# Side-chain substitutions in a minibinder against a CdiI immunity protein

The site on this CdiI immunity protein domain-containing protein from Pseudomonadota posed a mixed chemical problem. A binder had to cover nonpolar side chains, pair with the backbone of a loop and accommodate both positive and negative charges nearby. All structures and binding effects reported here were computed, and none was measured.

Target sequence: MMVPNTPLVFKRMCQNFGPDLGEFVSSWEDLSLLALHNLEISEARSLAPFIEDLLSGRYSDEDLKEFWWTMPVTTVFDSGNEVRRLLQQIREALTQPPYAEKR

Starting minibinder, 84 residues: PKFYRLFKFKFEVEVDGEETEVDVNAAIDLEASVEDGIVKGELEVLVRGEGVNIRFYIEVEVEEEDVEEELEEEVRDYVEEYLR

Modelled complex:
Amino acid sequence: MMVPNTPLVFKRMCQNFGPDLGEFVSSWEDLSLLALHNLEISEARSLAPFIEDLLSGRYSDEDLKEFWWTMPVTTVFDSGNEVRRLLQQIREALTQPPYAEKR
Amino acid sequence: PKFYRLFKFKFEVEVDGEETEVDVNAAIDLEASVEDGIVKGELEVLVRGEGVNIRFYIEVEVEEEDVEEELEEEVRDYVEEYLR
């Protein structure tokens, strides 16, 4: 049910979700960029496998909601569907510069 | 996206005469209901512990300055009553 062995980098990303987010962010894209803004590029890239696992279809909306509530966050969402949308947006951001690996 | 503020509490409750420690997560939409320093809204509460896994909703009206303390008191009272 719960996701074991959450990487420390993921928890550091979660610390960006403080109580005043709504004053500065109004879109999922901007929120995903805020989540990553203070991570080294290599650290952000290291999130990809864990995020893919969370988005693998193994977890229900309720599972993701409860998982998010266990992270070091003070801002949460209405449902696990929104956690899923956030994770999808972060995954997308990781495919773009500066996070995308060069070929 | 719509944001909710999360509060986390740990306390011991008595279930059938035995004390059990529970982890409590509680979330509320503070932006929708703050007027004149009063937070009013619906609090979603998840309680987890050994043999405990419950969810409930309560309506709250608490001072913004003391929101965490007042919410903890209300949640504790409700959890203790629910688990009797």

In the starting model, binder F3 lay against target L21, G22, L31, T75 and F77, while binder Y4 and L6 formed backbone hydrogen bonds with target V76 and T74. Several binder strand residues surrounded the target's helical W69, and salt bridges reached target E62, K65 and E66.

## 1. V67I

Binder V67, in the helix, made no persistent contact with the target. With isoleucine there, predicted affinity was far lower, and no reliable binding arrangement emerged. The contacts did not explain why one added methylene group had this effect.

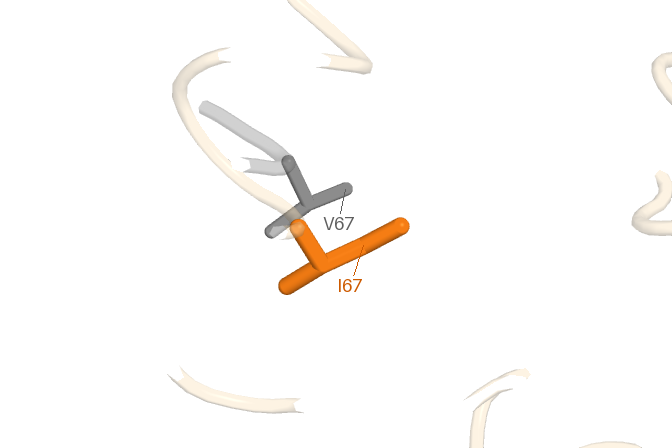
V67I, with no target residue near enough to draw; close-ups show the old side chain in gray, the new in orange and target residues in blue. These views use one predicted model apiece and draw its polar contacts as dashes; the description keeps to bonds found in a majority of the models.

## 2. I54E

Binder I54, in strand 4, also had no regular partner on the target. Glutamate gave a much lower predicted affinity, and the binder could not be placed with confidence. A charge at this hydrophobic position may have disturbed the binder's own fold.

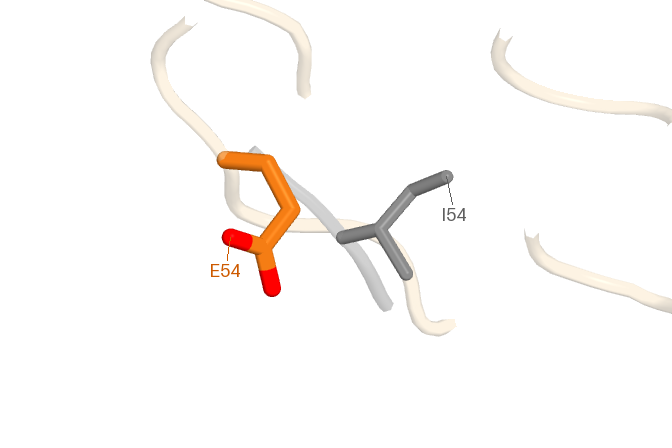
I54E, superimposed on the earlier pose, with no target residue in drawing range.

## 3. L46I

Binder L46, in strand 3, rested against target W69. Its isomer isoleucine lowered predicted affinity sharply and left the pose uncertain. Isoleucine branches closer to the backbone, so its shape may have fitted the indole ring less well.

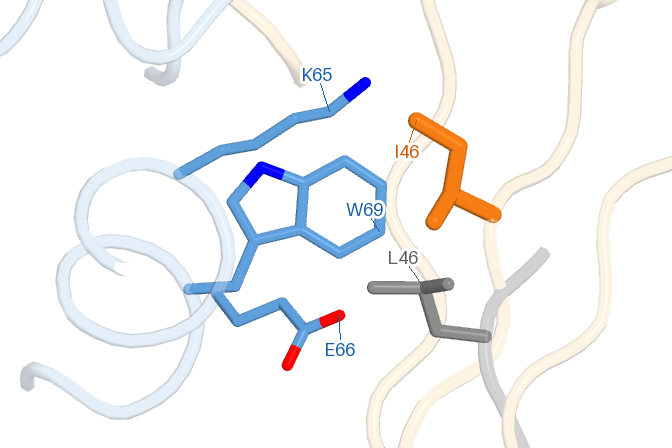
L46I, superimposed on the earlier pose, with target K65, E66 and W69.

## 4. N25F

Binder N25, in strand 2, also touched target W69. Predicted affinity was far lower with phenylalanine. The binder adopted a different pose, in which F25 met target L33, suggesting that the ring was too bulky for the original space beside W69.

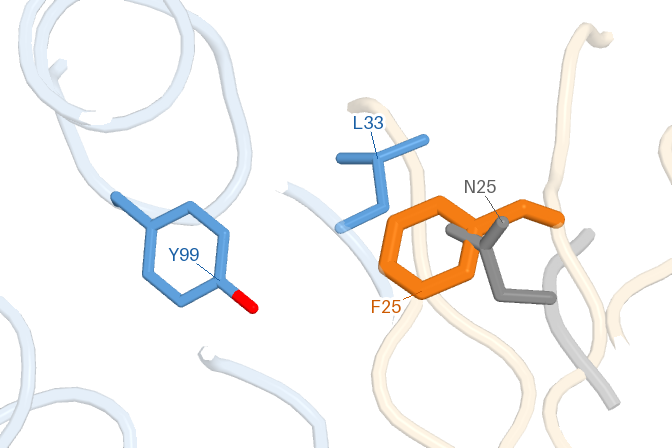
N25F with target L33 and Y99, the old binder superimposed on the new pose.

## 5. P1M

The binder's N-terminal proline lay against target S27 and W28. Methionine brought a large drop in predicted affinity, with no dependable model of the complex. Proline rings often stack well on tryptophan, and a flexible chain may have been a poor replacement.

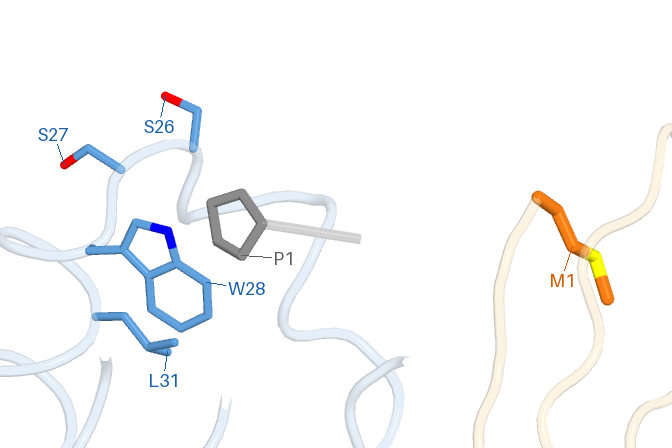
P1M, superimposed on the earlier pose, with target S26, S27, W28 and L31.

## 6. E44L

Binder E44, in strand 3, formed a salt bridge with target K65 and touched W69. Predicted affinity fell steeply with leucine, and the docking became uncertain. Leucine offered nonpolar surface but no charge for the lysine, a plausible cause of the loss.

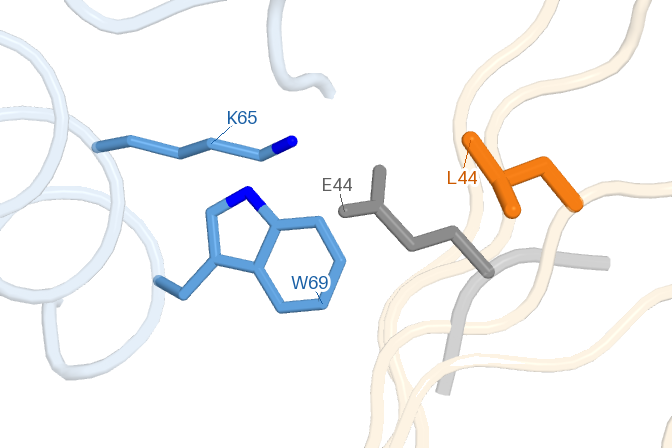
E44L, superimposed on the earlier pose, with target K65 and W69.

## 7. R48G

Binder R48, further along strand 3, was paired with target E66 in a salt bridge. The glycine design had a much lower predicted affinity and no well-defined pose. Removing the side chain eliminated that charge pair and may also have loosened the strand.

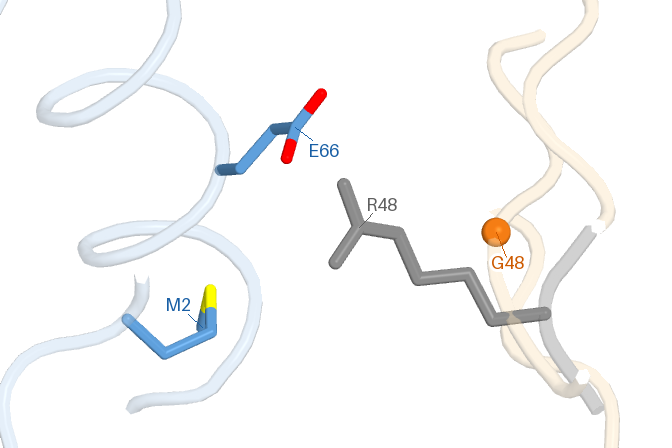
R48G, superimposed on the earlier pose, with target M2 and E66.

## 8. E31T

Binder E31 sat in a loop without lasting target contacts. Threonine left predicted affinity far lower and the binder's placement unresolved. No lost contact accounted for this result.

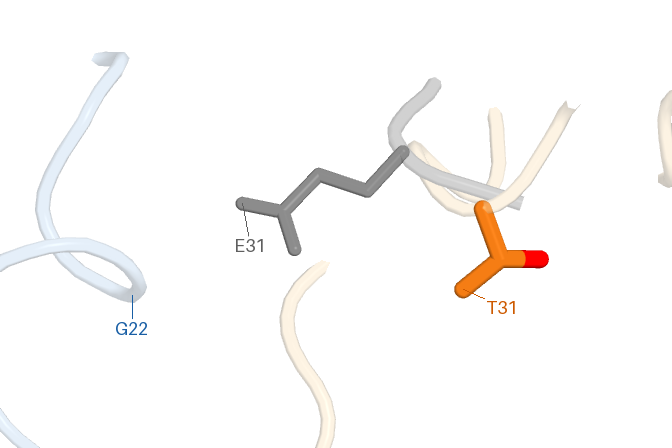
E31T with target G22.

## 9. E50P

Binder E50, in the loop between strands 3 and 4, did not consistently touch the target. Predicted affinity was higher with proline, and E50P was carried forward. P50 made no regular contact either, although binder P1 gained one with target S26. Proline restricts the backbone and may have helped indirectly by stiffening the loop.

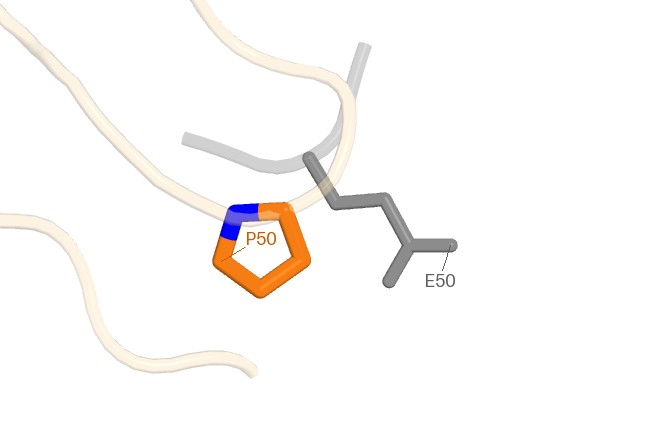
E50P, with no target residue close enough to show.

## 10. A27G

Binder A27, in strand 2, contacted target W69. Introducing glycine into the E50P design raised predicted affinity, making the double substitution the best design so far.

G27 only grazed W69. Binder P1 lost its contact with target S26, and binder Y4 lost its contact with target F77 and its hydrogen bond to D78. Binder E44 also came close to the like-charged target D78. These changes did not explain the gain, though removing the methyl group may have eased crowding around W69.

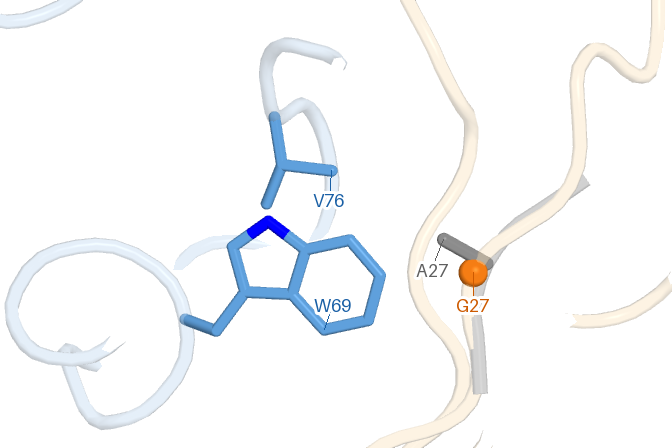
A27G with target W69 and V76.

## 11. F3K

Binder F3, in the N-terminal loop, touched target L21, G22, L31, T75 and F77. Lysine gave a far lower predicted affinity than the best design so far. K3 still reached target G22 and T75 and formed a hydrogen bond to the backbone of V25, but no longer met L21, L31 or F77. Binder P1 picked up the latter two. Apparently, neither change made up for losing an aromatic ring from this hydrophobic patch.

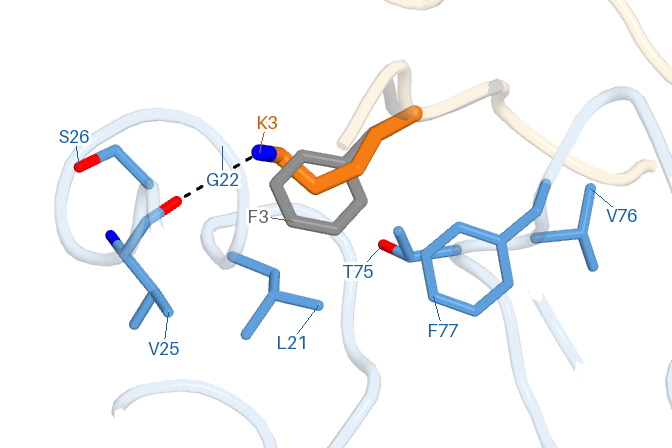
F3K with target L21, G22, V25, S26, T75, V76 and F77.

## 12. R48L

Binder R48 still formed its salt bridge with target E66. When leucine replaced it, predicted affinity was much lower. L48 lay against target E66 and W69, and binder E44 was no longer near target D78. Since both glycine and leucine lowered predicted affinity here, the positive charge probably mattered more than bulk alone.

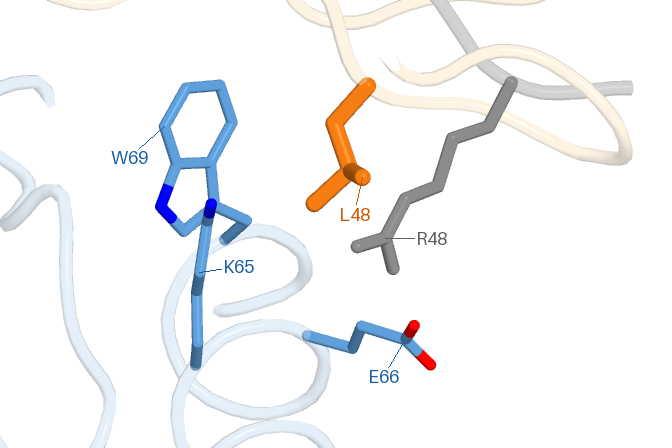
R48L with target K65, E66 and W69, the old binder superimposed on the new pose.

## 13. A32S

Binder A32 was a loop residue with no sustained target contact. Serine caused a large fall in predicted affinity. S32 had no regular partner on the target either, so the contacts offered no explanation.

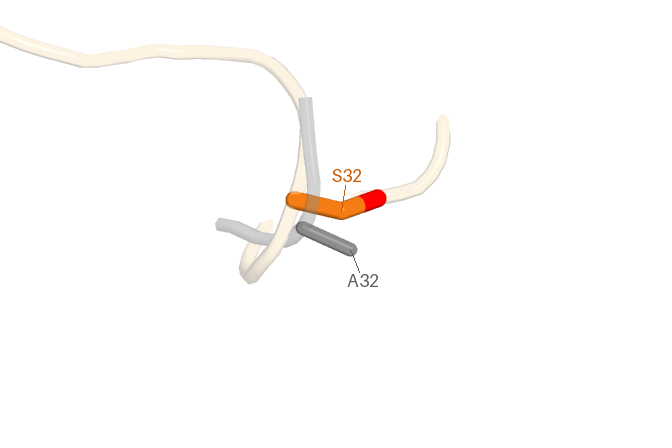
A32S, with no target residue near enough to draw.

## 14. P1Y

Binder P1 lay against target S27 and W28 in the best design so far. Predicted affinity was far lower with tyrosine, and no trustworthy pose was obtained. Together with P1M, this suggested that proline's compact, rigid ring suited the position better than a larger side chain.

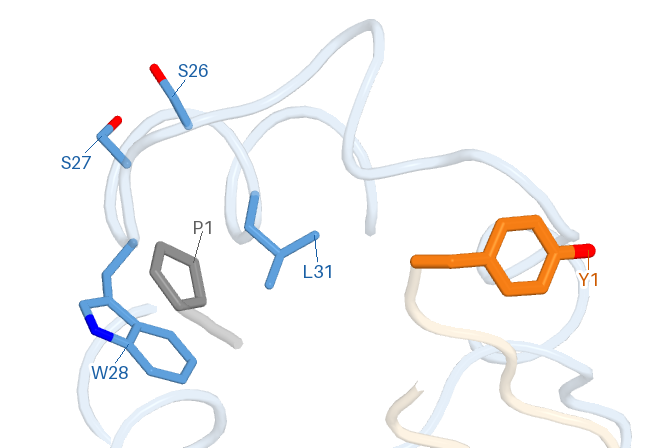
P1Y, superimposed on the earlier pose, with target S26, S27, W28 and L31.

## 15. V67I

Binder V67, still without a persistent target contact, was again replaced by isoleucine, now alongside E50P and A27G. Predicted affinity was essentially unchanged, and the substitution was not kept. I67 likewise stayed out of the interface. The contrast with design 1 suggested that the effect depended on the rest of the binder, perhaps because the starting pose was more easily upset.

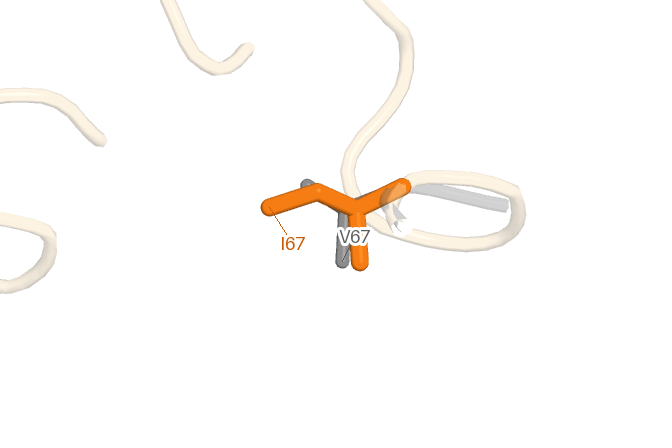
V67I, with no target residue in drawing range.

## 16. Y57F

Binder Y57, in strand 4, had no consistent contact with the target. Predicted affinity stayed about the same with phenylalanine, and tyrosine was retained. F57 formed no regular contact either, so the hydroxyl group appeared to contribute little.

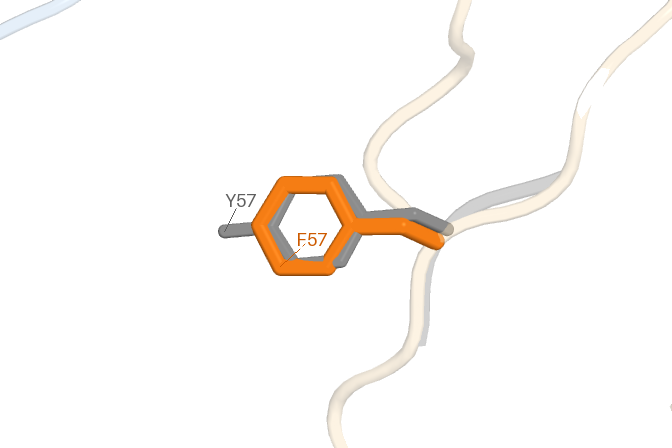
Y57F, with no target residue close enough to show.

## Final design and interface preferences

Design 10, carrying E50P and A27G, was the best overall. Its predicted affinity was far higher than that of the starting design, and its interface was modelled with confidence.

Final sequence: PKFYRLFKFKFEVEVDGEETEVDVNAGIDLEASVEDGIVKGELEVLVRGPGVNIRFYIEVEVEEEDVEEELEEEVRDYVEEYLR

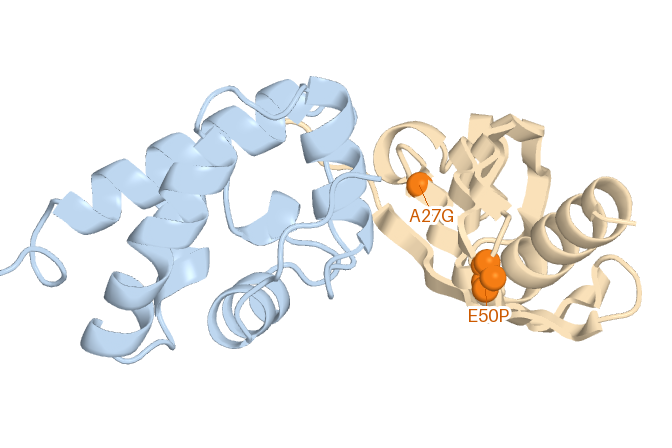
The whole final complex, with the target in pale blue, the binder in pale orange and the substituted positions, A27G and E50P, as orange spheres.

The predictions favored a binder with a compact proline at position 1 against target W28 and an aromatic residue at position 3 against target L21, L31 and F77. Binder Y4, L6 and K8 supplied hydrogen bonds to the target's backbone at V76, T74, W69 and M71, although none of the three was varied.

Around target W69, they favored modest size and specific shape: asparagine at binder position 25, glycine at 27 and leucine at 46. Complementary charges flanked this contact, with binder E44 facing target K65, R48 facing E66 and the untested R55 facing E62 and E66. Outside the interface, proline was preferred at binder position 50.

The predictions argued against larger residues at binder positions 1 and 25, isoleucine at 46, a charge at 3 or 54, and uncharged replacements at 44 or 48. Lack of target contact did not make a position safe to change, as the binder's E31T and A32S substitutions showed.